The starting design was a 69-residue, three-helix minibinder against integration host factor subunit beta from Verrucomicrobiota.

Target: MPNITKRELAAQIADELNRNGRNLNQLDIVEILQVIVREVTRSLASGKHVMLRNFGVFHIHHSKAKIGRNPKDPAKIVPIPSRPVVKFRPGKELKESMANSNIRRLPVKRMSKSAKKSPAK

Starting design: SSSGIIILIGMIIAYIPIEINLSLPGYDKEEVLEQIQEFIELFEASNNENAKKFAEELKEIKKEIEEES

Binder helix 1 made most of the interface, laying I12, I13, I16, P17 and I20 against a hydrophobic surface that included target L9, I13, V40, F55, F58, V86 and F88. Binder N21, the following loop and helix 2 made polar contacts along target R83 to K87, while helix 3 lay against the target's first helix. All structures and binding changes described here were computed, not observed in experiments. Edits always refer to the binder, and each variant was built from and compared with the best design so far.

Y15L with I20L gave a much poorer predicted binder. Y15, in helix 1, had rested on target K6, L9 and V37, whereas the smaller leucine met target M1 and T5. L20 kept the contacts of isoleucine and added target V37 and T41, but the hydrogen bond from binder Q35 to the target V86 backbone disappeared. The extra hydrophobic contact evidently did not compensate for what was lost.

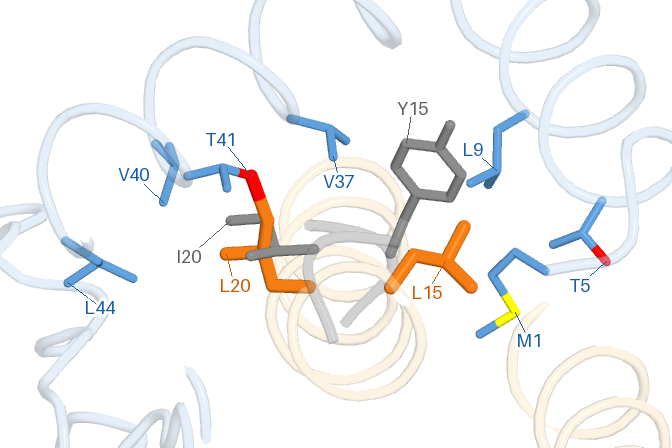
I20L and Y15L near target M1, T5, L9, V37 and V40, with old side chains gray, new ones orange and target residues blue. Each close-up shows one of several predicted models, with close polar atoms joined by dashes; the text goes by what most predictions agree on, which may be fewer bonds.

The helix 2 edits E30K, E31R, L42M and F43Y sharply decreased predicted affinity, and no reliable binding arrangement emerged. E30 and E31 had formed salt bridges with target K66 and K87, so reversing their charges probably replaced attraction with repulsion. The edits beside target M98, at 42 and 43, may also have contributed.

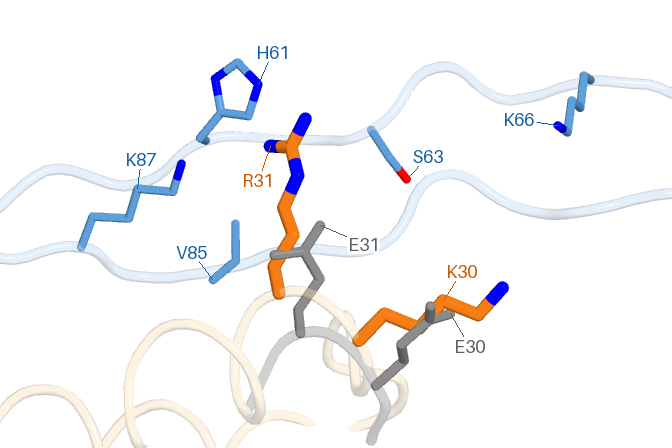
E31R and E30K with target S63, K66, V85 and K87.

S3T with L22Y was predicted to be tolerated, with essentially no change. At opposite ends of helix 1, T3 gained a hydrogen bond to the backbone of target S101, which serine had only grazed, and Y22 reached target M1. Binder D28 lost its salt bridge to target R83, and the starting design was kept.

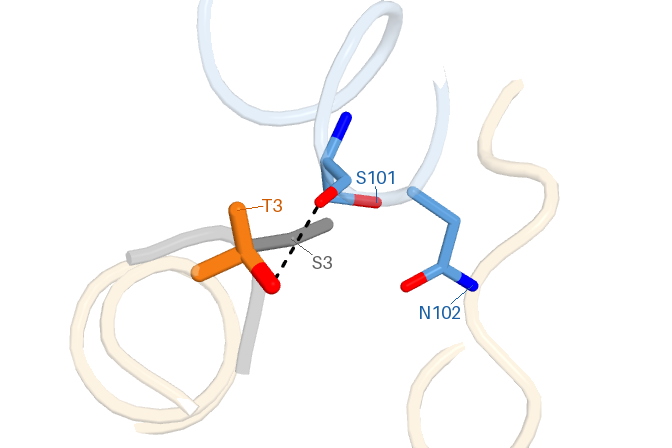
S3T beside target S101 and N102.

P17L, D28L, E41Y and S46Y together left predicted affinity about level and were not retained. L17 extended proline's contacts with target F58 and V86 to K87 and F88, and Y46 settled against target M98 and S101. L28 still touched target R83 but could form neither the salt bridge to it nor the hydrogen bond to target S63, while Y41 found no stable partner. Gains and losses may have cancelled.

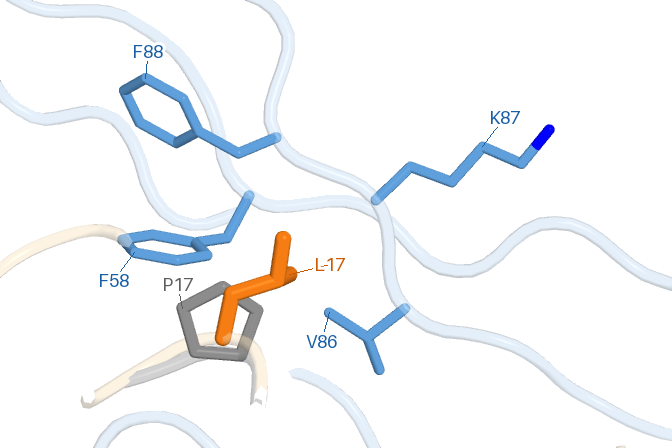
P17L with target F58, V86, K87 and F88.

With M11Y and Y15K, the modelled interface deteriorated. Y11 lay on target L9, where methionine had lain on target Q12, and K15 gave up the tyrosine's contacts for a faint touch on target T5. As with leucine at 15, the result suggested that the broad aromatic ring suited the surface around target K6, L9 and V37, though neither substitution was tested alone.

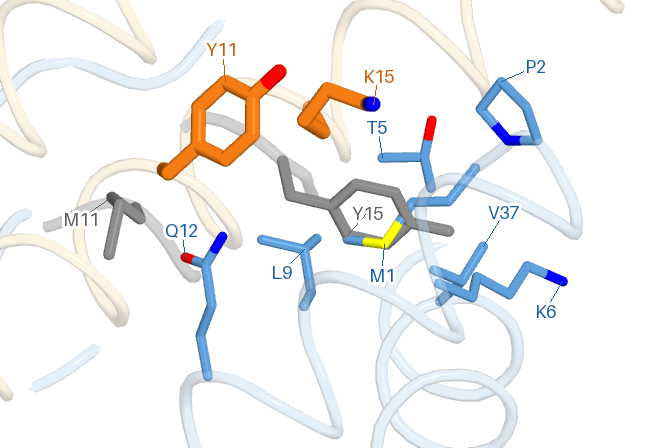
Y15K and M11Y with target T5, K6, L9, Q12 and V37.

The combination of I13V, Y27A, L42Q and S46L was predicted to be severely damaging, leaving the binder's placement uncertain. Binder I13 had sat against target L52, F55 and F88, a cluster that the shorter valine may fill less well. Glutamine at 42 also put a polar group where leucine had met target M98. Y27 had bonded through its backbone, so its contact did not explain the loss.

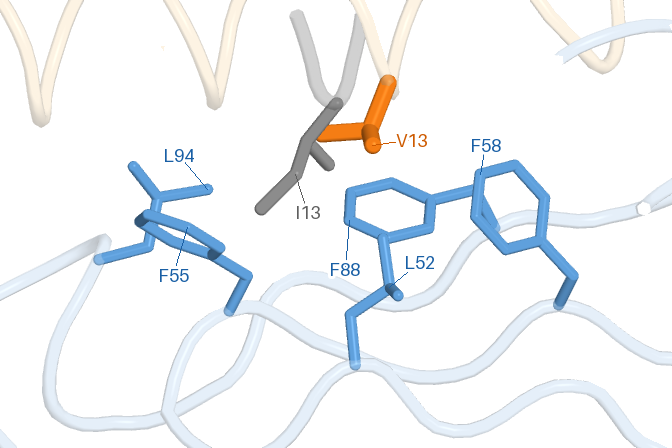
I13V with target L52, F55, F58 and F88.

S1Y, I13F, I20Q and E57R also made a far poorer predicted binder. F13 added target F58 to its neighbours, Q20 traded contact with target V40 for a hydrogen bond to target T41, and R57 formed a salt bridge with target E8. Y1 held no lasting contact. The binder shifted and lost contacts with target L9, V37 and R83, perhaps because a bulky ring and a polar amide fitted the hydrophobic core poorly.

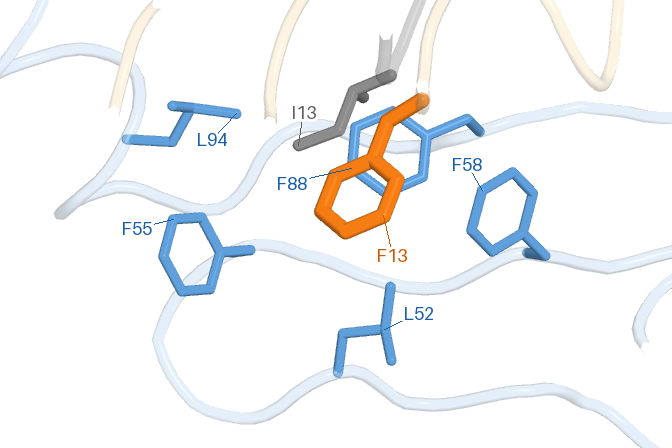
I13F with target L52, F55, F58 and F88.

Predicted affinity fell steeply with E19Y, N21E, E30N and E31L, and the complex could not be modelled with confidence. These edits removed both acids that had paired with target K66 and K87, along with the asparagine that had bonded to the target V86 backbone. Any of these losses, or the tyrosine replacing a contact with target V37, could have been responsible.

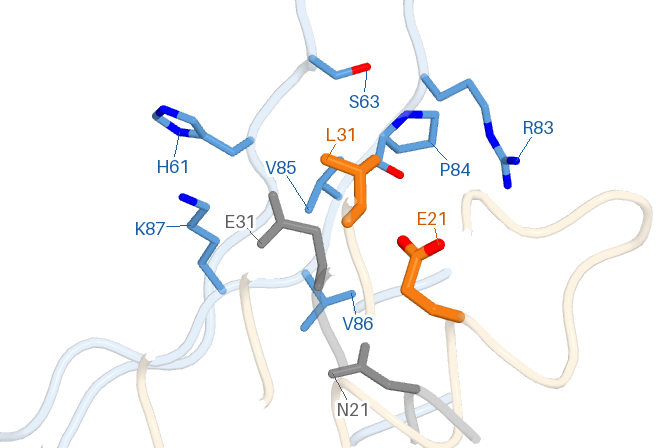
E31L and N21E with target S63, V85, V86 and K87.

L8I with N21L was expected to hurt binding greatly. In a shifted complex, I8 left target Q12 and reached target L17. L21 touched target V85, but its side chain could not reproduce asparagine's hydrogen bond to the target V86 backbone. Binder I20 also came away from target V40, consistent with the loss of an anchor at this end of helix 1.

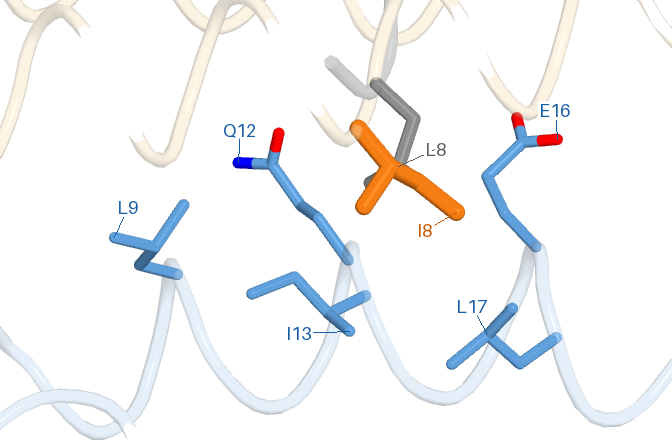
L8I with target Q12, I13, E16 and L17.

N21V with E41Q was likewise predicted to be highly damaging, and gave no dependable docking position. Because E41 had made no persistent target contact, the likelier cause was valine, which cannot hydrogen-bond to the target backbone through its side chain.

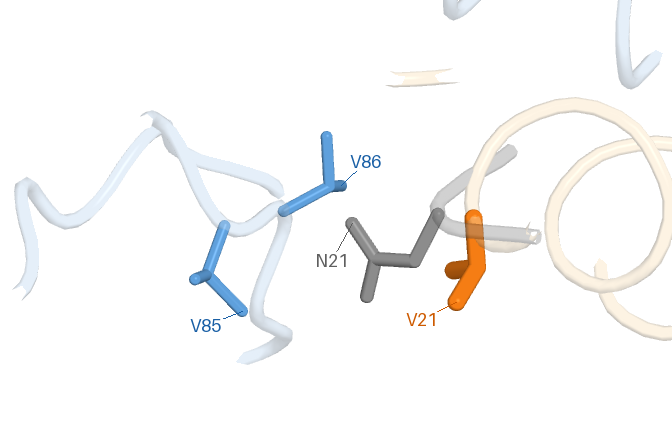
N21V, overlaid on the earlier design's pose, beside target V85 and V86.

For G10L with Y27F, predicted affinity was practically unchanged. Leucine reached target L94 and M98 from a helix 1 position where glycine had made no regular contact. F27 preserved the backbone hydrogen bond to target R83, which needs no tyrosine hydroxyl, although the D28 salt bridge to that arginine was lost. Neither edit was kept.

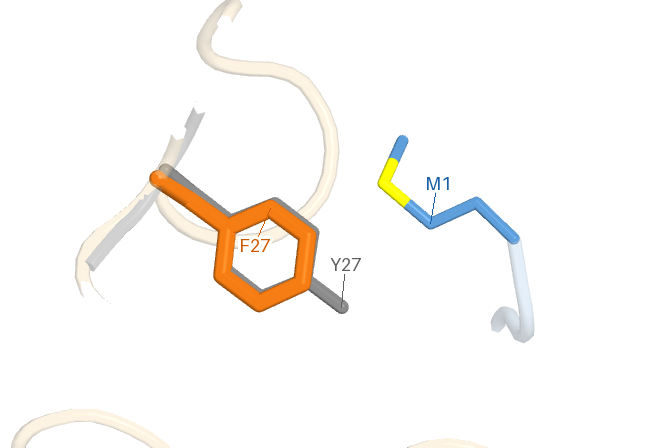
Y27F with target M1.

I12K, N21E, E38Q and E60R produced a far poorer predicted binder with no well-defined placement. Lysine introduced a charge where isoleucine had met the nonpolar target L9 and I13. Glutamate at 21, normally unable to donate a hydrogen bond, again replaced the asparagine. The acids at 38 and 60 had not been steadily engaged with the target.

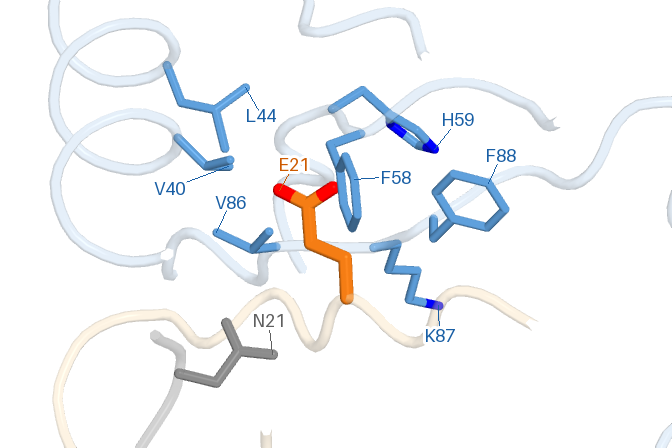
N21E, overlaid on the earlier design's pose, with target F58, V86, K87 and F88.

I16K, I20V, L24I and A45V were expected to hurt severely, and the binding arrangement again became uncertain. I16 had been surrounded by target I36, V40 and F58, where burying a lysine would probably be costly. Valine also shortened the side chain facing target V40 and V86, whereas L24 and A45 had been only marginal contacts.

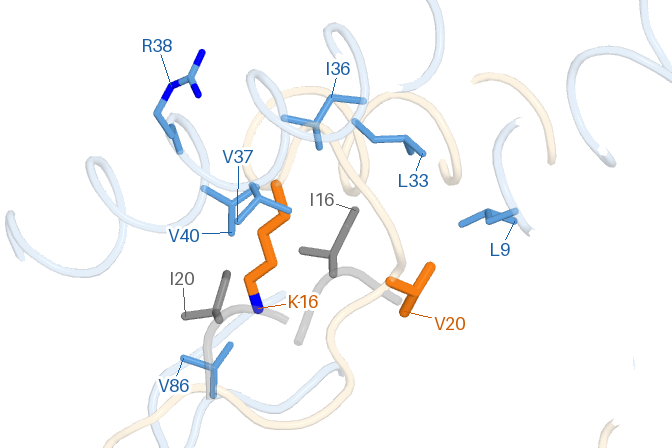
I20V and I16K, overlaid on the earlier design's pose, with target I36, V37, V40 and V86.

A large decrease in predicted affinity followed I6L with Q35R, again without a trustworthy complex. I6 had rested on target S97, and Q35, in helix 2, had bonded to the target V86 backbone. The longer, charged arginine may have disrupted that bond close to target K87, although the subtler leucine edit could not be ruled out.

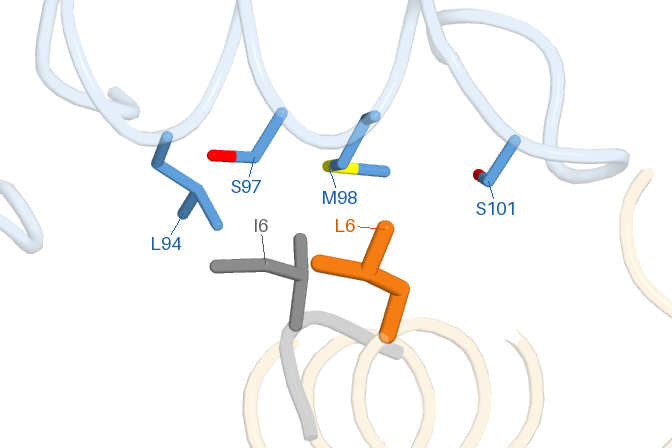
I6L with target L94, S97, M98 and S101.

With G10A and E57Q, the modelled interface improved, and this variant became the best design so far. A10 placed a methyl group on target M98, and alanine also favors a helix more than glycine does. In helix 3, E57 had sat near the like-charged target E8, whereas neutral Q57 hydrogen-bonded to target E8 and Q12. Relief of that repulsion plausibly helped, but the edits were not separated, and earlier variants carrying L10 or R57 among other edits had brought no gain.

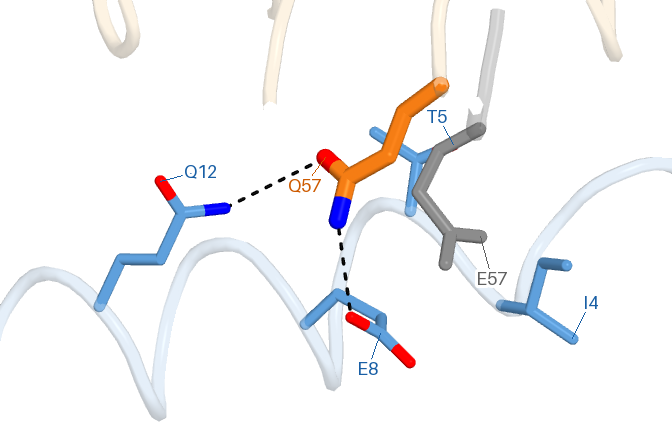
E57Q with target T5, E8 and Q12.

Adding G4Q, I5L, M11Q and K53N increased predicted affinity further, and all were carried forward. Q11 kept methionine's contact with target L9 and formed a hydrogen bond to target Q12, a fitting role for an amide between nonpolar and polar neighbours. Binder Q57 gained a hydrogen bond to target T5. Q4, L5 and N53 had no stable target partners, so the gain came despite losing the salt bridge from binder K53 to target E8. No single edit could be credited.

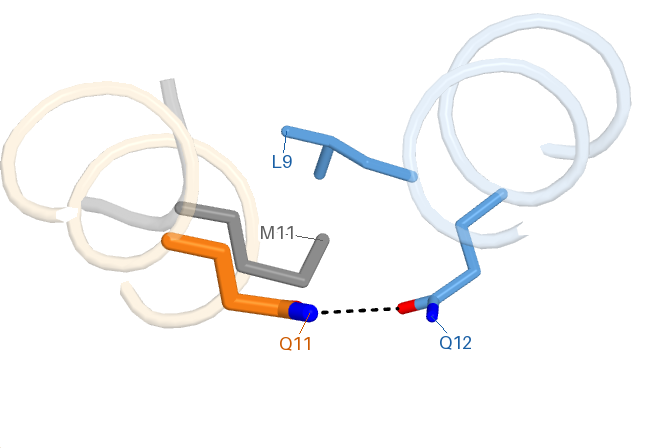
M11Q beside target L9 and Q12.

S3K with L24M was predicted to be neutral and was not adopted. K3 lay against target S101 as serine had, and M24, in the loop, skimmed target P84 as leucine had. The D28 salt bridge to target R83 was lost without an evident net cost.

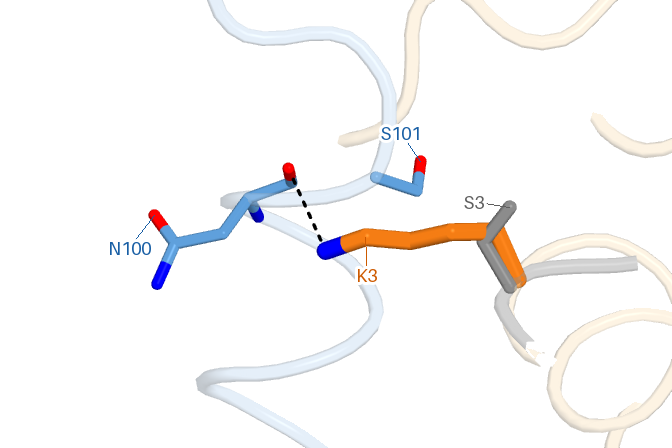
S3K beside target N100 and S101.

The best design overall carried G4Q, I5L, G10A, M11Q, K53N and E57Q. It was a far better predicted binder than the starting design, with a confidently modelled interface.

Final design: SSSQLIILIAQIIAYIPIEINLSLPGYDKEEVLEQIQEFIELFEASNNENAKNFAEQLKEIKKEIEEES

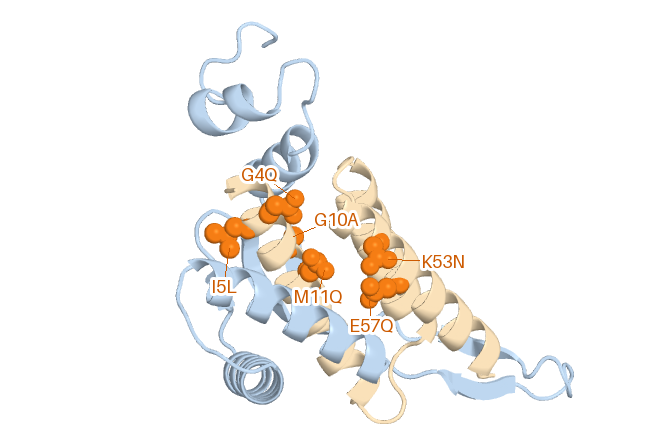
The final complex, with the target pale blue, the binder pale orange and side chains that differ from the start as orange spheres.

Taken together, the predictions favor a hydrophobic binder helix anchored by polar contacts to the target strand around V86. Binder positions 12, 13, 16 and 20 appear to need aliphatic side chains, with isoleucine the best supported, and tyrosine suits position 15. N21 and Q35 supply amides for the target V86 backbone, and every variant that replaced either was a much poorer predicted binder. Acids at binder 30 and 31 complement target K66 and K87. Around this core, the predictions favor alanine at 10 against target M98, and glutamines at 11 and 57 facing target Q12 and E8.

The changes to avoid appear to be charged or polar residues in the hydrophobic core, resizing I13, and removing the anchoring amides or the acids at 30 and 31, although these inferences rest on combined edits. Binder positions 3, 17, 22 and 46 and the salt bridges from D28 and K53 seemed more forgiving, and added contacts did not by themselves ensure higher predicted affinity.